# Minibinder edits against a PadR family regulator

The target was a PadR family DNA-binding transcriptional regulator from Haloferacales, possibly a single domain of it.

Target sequence: MFELTGFQRDLLYVIAGSDQPSGQEIKERIGKDVGEVNHGRLYPNLDALVEEGLVEKGQQDRRTNYYKISEEGWQAIERRREWEDQYVSLGE

Starting binder: QSLLELLQNADYYYYYIQGYRLYQRYEAAGGSEAVVETERDRFALEDFLALSPEERELVRRLAEEAQ

Predicted structure:
Amino acid sequence: MFELTGFQRDLLYVIAGSDQPSGQEIKERIGKDVGEVNHGRLYPNLDALVEEGLVEKGQQDRRTNYYKISEEGWQAIERRREWEDQYVSLGE
Amino acid sequence: QSLLELLQNADYYYYYIQGYRLYQRYEAAGGSEAVVETERDRFALEDFLALSPEERELVRRLAEEAQ
């Protein structure tokens, strides 16, 4: 988590907050917050998350993947949130 | 044309890029099917090979820009 780029972290949160999104769905959702994301930036970073074991990739159909946060990905988010709370307390 | 329109969808863009990259490994291995590890890989390779020369060149250029 802490070695991820800011964009990779944003992708991880979008995936965690979505119901098994496709790459196009991830692109659309993250784009609302960080601005338009081209395909060439999106997929290397999704693949990096899969390679790190934070995200699992599956097949929605022949030409479409879905992405799902892994158990390790959830744990990474928890550790990041706990770390953030040491410095910024927003309440719950 | 039709491929160009399809490639505006991020999932189809990724699929055809992976097909091209698999094609590169396939050719580098002398046409060995050992590079085909999954049925998804086989489909991606087959769909890339079914493209016209112009379509293959489009996908090749996009793959080189993606990294």

All structures and binding effects described here were computed, and only experiments could confirm them.

## Y12R and Y14H

Both tyrosines lay in binder helix 2, with no assignable contacts because the starting design could not be docked reliably. Predicted binding was essentially unchanged, and the placement remained uncertain. The starting design stayed as the current lead.

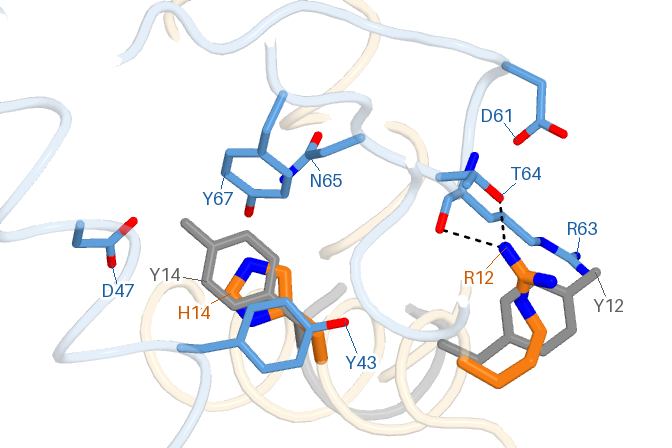
Y12R and Y14H near target Y43, D47 and R63, with old side chains gray, new ones orange and target residues blue. Only one of the repeated predictions is pictured each time, with dashes for its possible hydrogen bonds; the description keeps to bonds found in a majority of the models.

## L6E and R40Q

Binder L6, in helix 1, and R40, in helix 3, likewise had no known partners. This design was a better predicted binder and became the current lead. It docked convincingly, with E6 forming a salt bridge to target R63 and Q40 packing against target Q59 and hydrogen-bonding to N65. A more negative binder plausibly suited this arginine-bearing surface, although neither edit was tested alone.

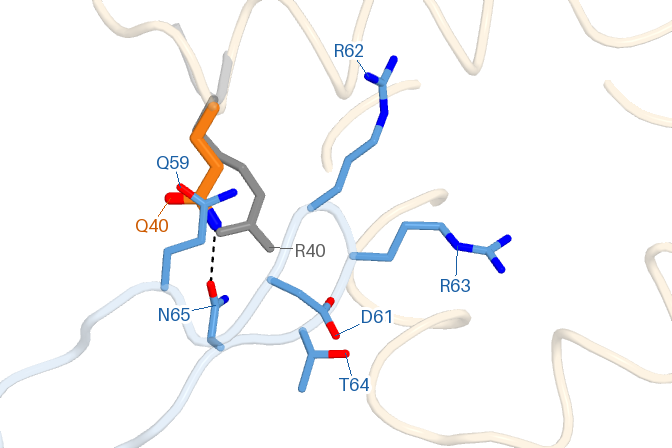
R40Q with target Q59, R62, R63 and N65.

## Y15H

Binder Y15, in helix 2, rested against the target's loop residues R62 and R63. Histidine was predicted to be harmless but was not adopted. It retained only R63, while binder F43 reached target Q59. A smaller ring apparently sufficed.

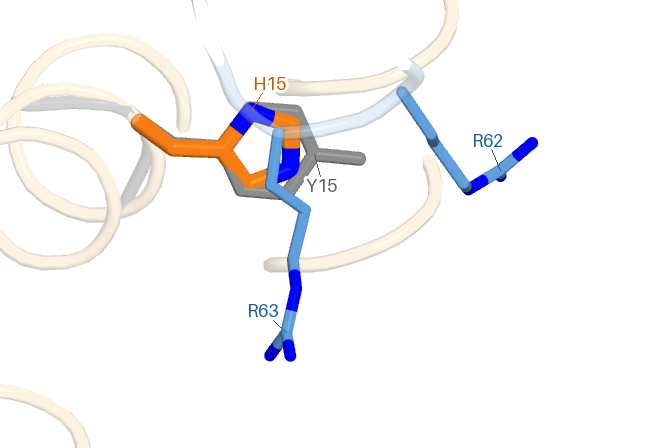
Y15H beside target R62 and R63.

## E6W and A10M

Binder E6 paired with target R63, while A10, in helix 2, nestled against target Q24, H39 and Y43 and hydrogen-bonded through its backbone to Q24 and Y43. Predicted binding was weaker, and no reliable binding mode remained. Losing the charge pair or crowding the alanine's site could each have been responsible.

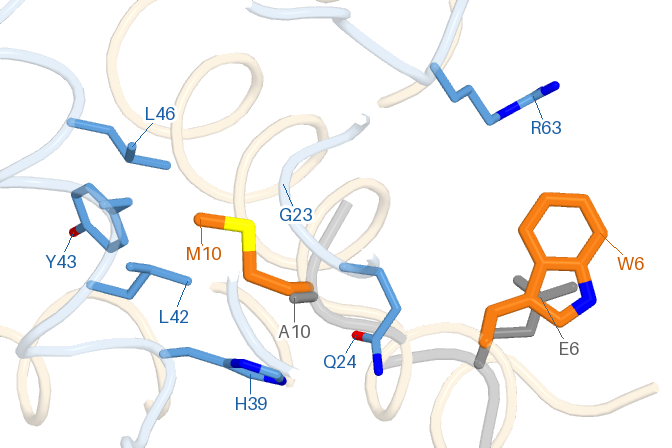
E6W and A10M with target Q24, H39, Y43 and R63.

## N9H

Binder N9, in a loop, only grazed target Q24 and H39. Histidine made no appreciable difference to predicted binding, so the current lead stood. H9 packed against Q24 and binder Y13 met target Y43, showing that added contact need not bring a gain.

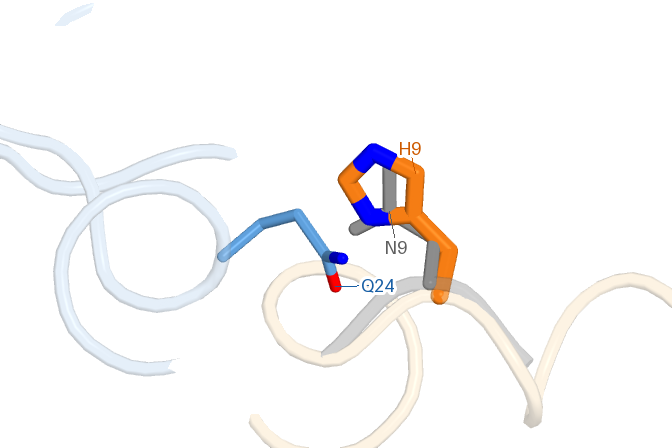
N9H next to target Q24.

## Y15M

Methionine replaced the binder tyrosine lying against target R62 and R63. The edit was predicted to be harmful, and the docking became uncertain. Since histidine had been tolerated, this position may need a flat ring against arginine, which a flexible chain cannot supply.

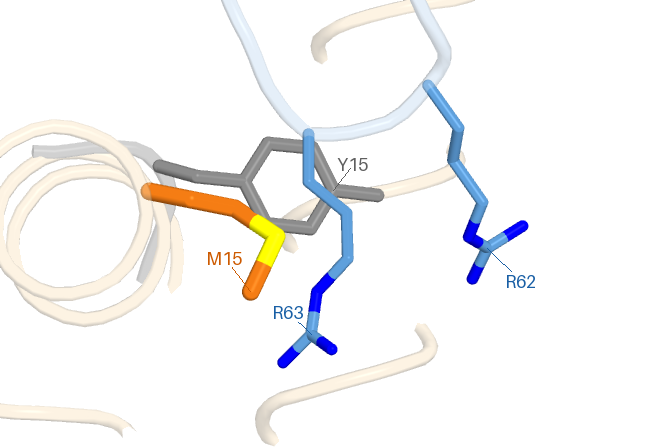
Y15M with target R62 and R63.

## Y14M and F43D

Binder Y14 packed against target Y43 and hydrogen-bonded to D47 and K57, while binder F43, in helix 3, leaned on target R62. The modelled interaction was about as strong as before, and neither edit was kept. M14 retained the packing alone, D43 added a salt bridge to R62, and binder L7 and Q8 lost backbone hydrogen bonds to target H39. Gains and losses may have cancelled.

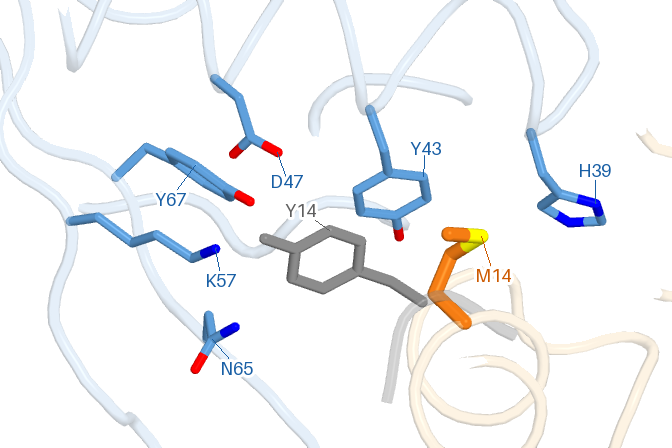
Y14M near target Y43, D47 and K57.

## Y13A

Binder Y13, in helix 2, lay against target H39. The alanine design was predicted to bind more tightly and became the current lead. A13 still touched H39, and L62 in binder helix 4 joined it, while binder L7, Q8 and A10 lost their contacts with that histidine. Removing bulk may have let the proteins settle together more comfortably.

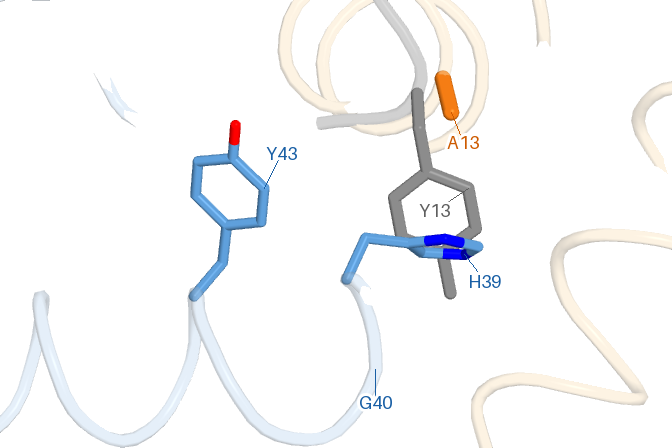
Y13A with target H39, G40 and Y43.

## F43Y and D47N

Both helix 3 residues faced target R62, binder F43 through packing and D47 through a salt bridge. Predicted binding was much weaker. The new tyrosine still met R62, but N47 had no stable partner, and binder A13 and Y16 lost their holds on target H39 and R63, respectively. Neutralizing the aspartate was the likelier cause, though the edits were not separated.

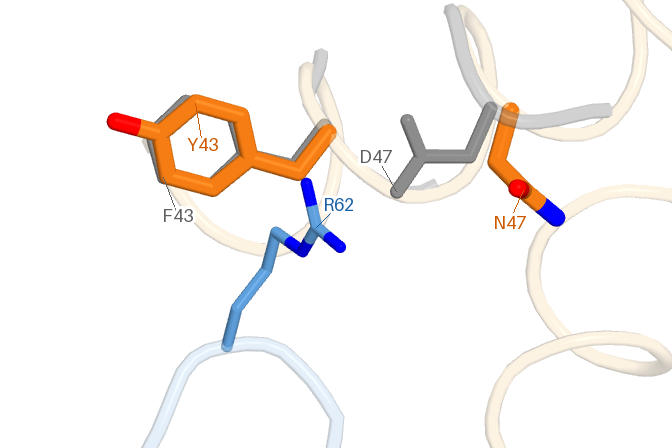
F43Y and D47N beside target R62.

## Y14W

In the current lead, binder Y14 packed against target Y43 and hydrogen-bonded to target D47. With tryptophan the modelled interaction got stronger, and the edit was carried forward. W14 spread across target H39, G40, Y43 and P44, while binder A13 drew away from H39. Broad ring packing over this helical patch probably outweighed the lost hydrogen bond.

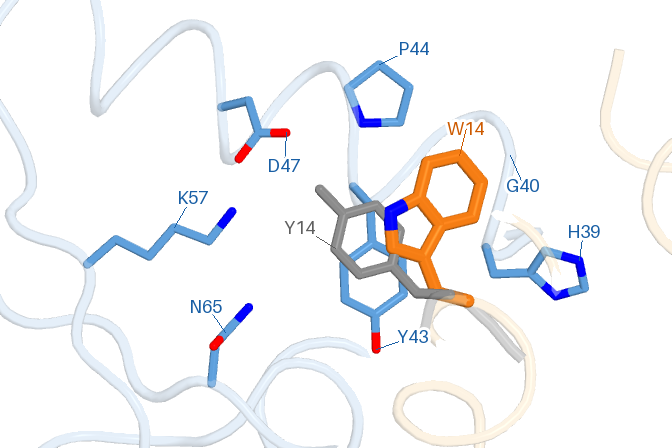
W14 replacing Y14 against target H39, G40, Y43 and P44.

## Y15N and Q40N

Binder Y15 contacted target R62 and R63, and binder Q40 spanned the target's strand residues Q59 and N65. The result was a poorer predicted binder. N15 kept only R63, N40 hydrogen-bonded to Q59 but missed N65, and binder Y16 stopped packing against R63. Either the missing ring or the shorter amide could explain the decline.

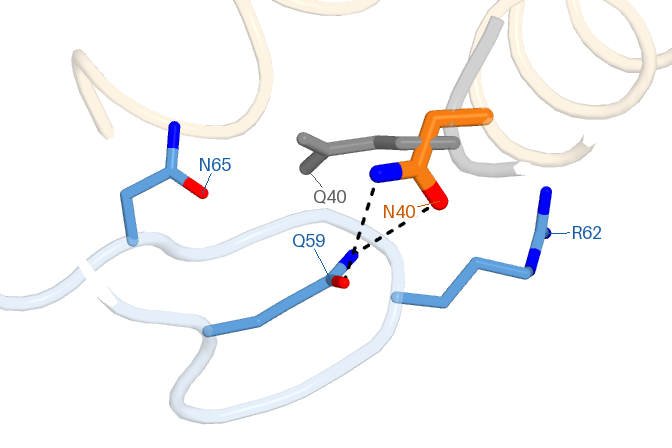
Q40N with target Q59, R62 and N65.

## D11E and I17L

In helix 2, binder D11 hydrogen-bonded to target S22, Y43 and the backbone of G23 and Q24, and also packed against T64. Binder I17 touched target H39. This design was predicted to bind far more weakly. L17 kept its contact, but E11 lost S22, and binder A10 separated from target Y43. Glutamate's extra carbon probably disturbed a closely fitted site, although I17L may have contributed.

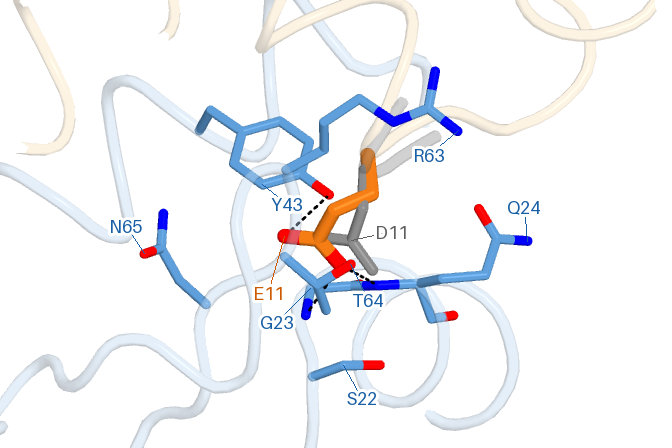
D11E among target S22, G23, Q24, Y43 and T64.

## Q40D

Binder Q40, which packed against target Q59 and hydrogen-bonded to N65, was changed alone. Aspartate was predicted to be very harmful. It scarcely reached Q59 and lost N65, while binder Y16 and L62 also gave up packing contacts. Like asparagine, it was probably too short, and it lacked an amide to donate hydrogen bonds.

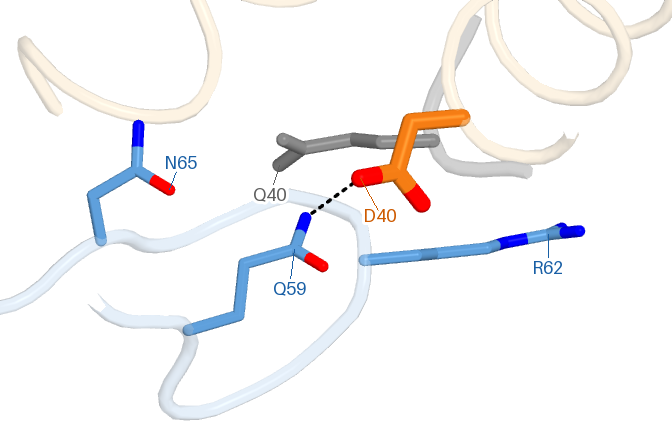
Q40D near target Q59, R62 and N65.

## F43Q

Glutamine replaced binder F43, which rested on target R62. Predicted binding held roughly steady, and the current lead was retained. Q43 packed against the same arginine, suggesting that a ring was dispensable here.

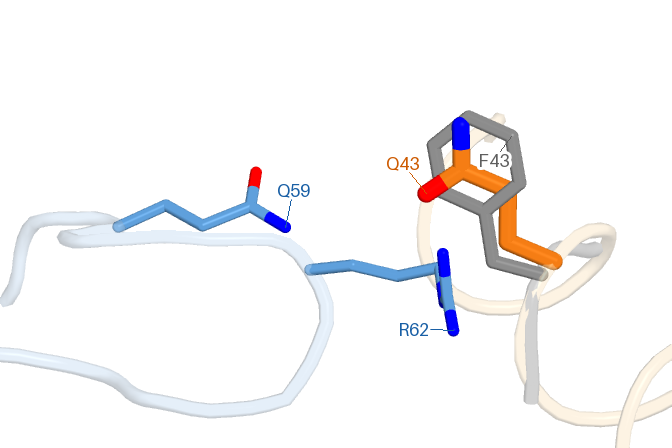
F43Q with target Q59 and R62.

## D11P and F43E

Binder D11 held its hydrogen-bond network around target G23, and F43 lay against target R62. The modelled interaction got much weaker, with no dependable docking. Proline removes the carboxylate and can distort a helix, making it the stronger suspect given the tolerance seen at binder position 43.

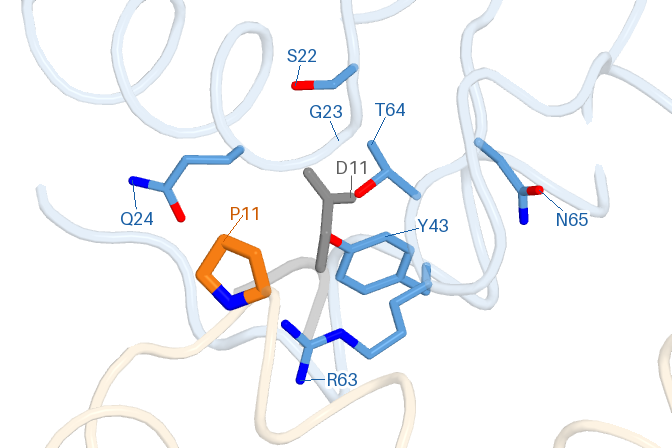
D11P, laid onto the earlier design's pose, near target S22, G23, Q24 and Y43.

## D11Q and F43D

The same binder residues, D11 at target S22 to Q24 and F43 at target R62, received different replacements. This was a far poorer predicted binder that could not be placed reliably. F43D had been tolerated alongside Y14M, which pointed toward D11Q. A longer, neutral side chain would be less suited to the backbone NH groups at the start of the target helix.

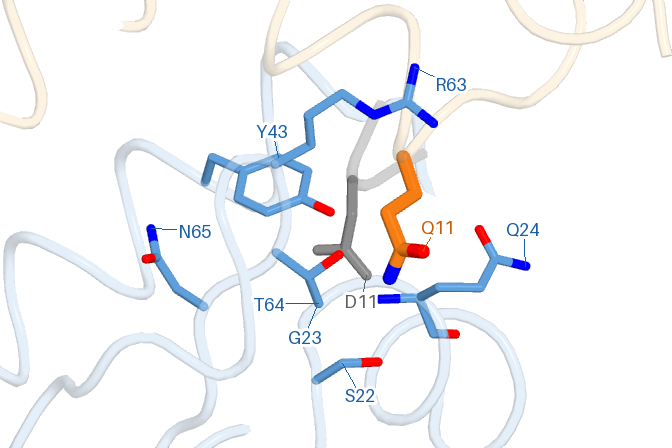
D11Q, overlaid on the earlier design's pose, near target S22, G23, Q24 and Y43.

## Y12F and Y15H

Binder Y12 packed against target R63, and Y15 against both R62 and R63. Predicted binding was stronger, making this design the current lead. Both new rings lay against R63, binder D47 added packing with R62, and binder Y16 stopped packing against R63. Y15H had been neutral in an earlier lead, so the gain could have come from Y12F or the combination; the contacts did not clearly explain it.

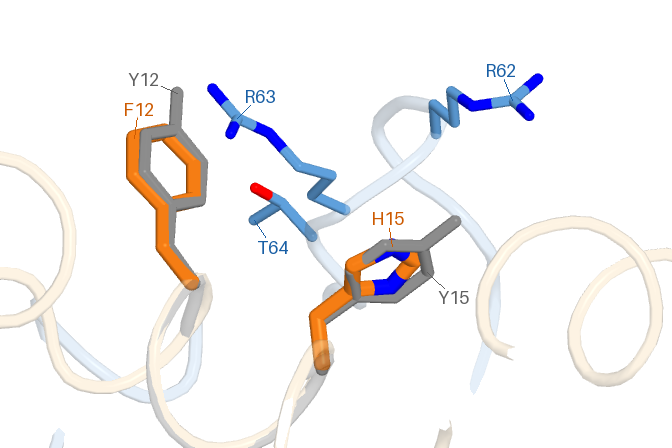
Y12F and Y15H with target R62, R63 and T64.

## A13N

Binder A13 by now only brushed target H39. The asparagine design was predicted to bind more weakly and was set aside. N13 packed against and hydrogen-bonded to H39, but binder L62 lost its contact there. As with tyrosine, a larger side chain seemed to interfere with the fit.

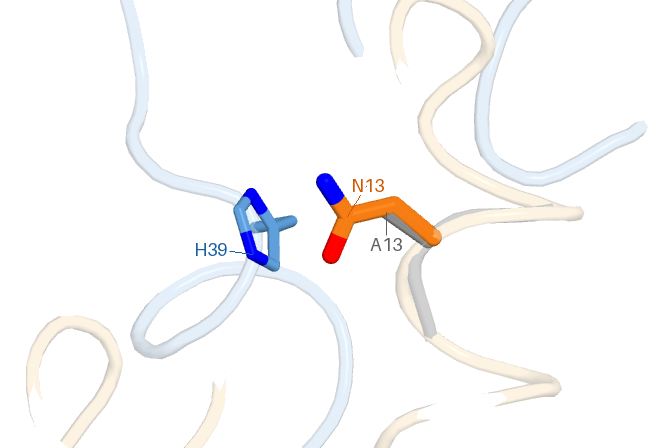
A13N beside target H39.

## The resulting design and the target's preferences

The best design carried L6E, Y12F, Y13A, Y14W, Y15H and R40Q. It was a far better predicted binder than the start, with a confidently modelled interface.

Final binder: QSLLEELQNADFAWHYIQGYRLYQRYEAAGGSEAVVETEQDRFALEDFLALSPEERELVRRLAEEAQ

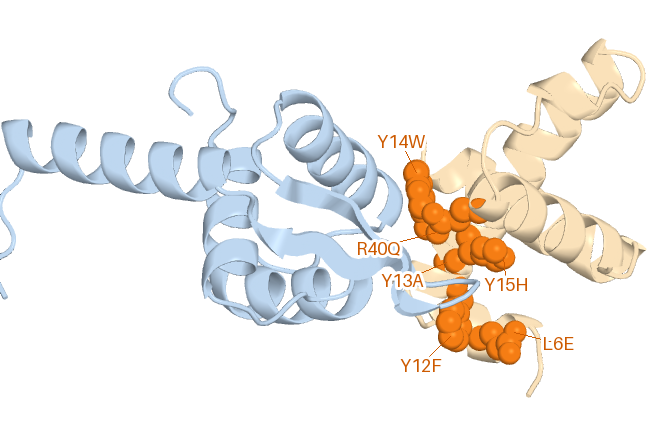
The final complex, with the target pale blue, the binder pale orange and side chains differing from the start as orange spheres.

The predictions favored a helix 2 anchored by aspartate at binder position 11, whose short, charged side chain fitted target S22, G23, Q24 and Y43. Beside it, they favored tryptophan at 14 to cover target H39, Y43 and P44, and alanine at 13. Alanine at 10 lay close against target K27 and Y43.

Around the target's arginines, the favored arrangement combined rings and acids. Binder F12 and H15 packed against R63, which also hydrogen-bonded to Y16 and paired with E6, while binder E46 and D47 formed salt bridges with R62. Glutamine at binder position 40 had the reach for target Q59 and N65, whereas binder position 43 was more permissive.

The predictions argued against shortening binder Q40, enlarging A13 or removing the ring at 15. Replacing D11, neutralizing D47, and adding bulk at 6 and 10 also appeared unfavorable, although that evidence came only from paired edits.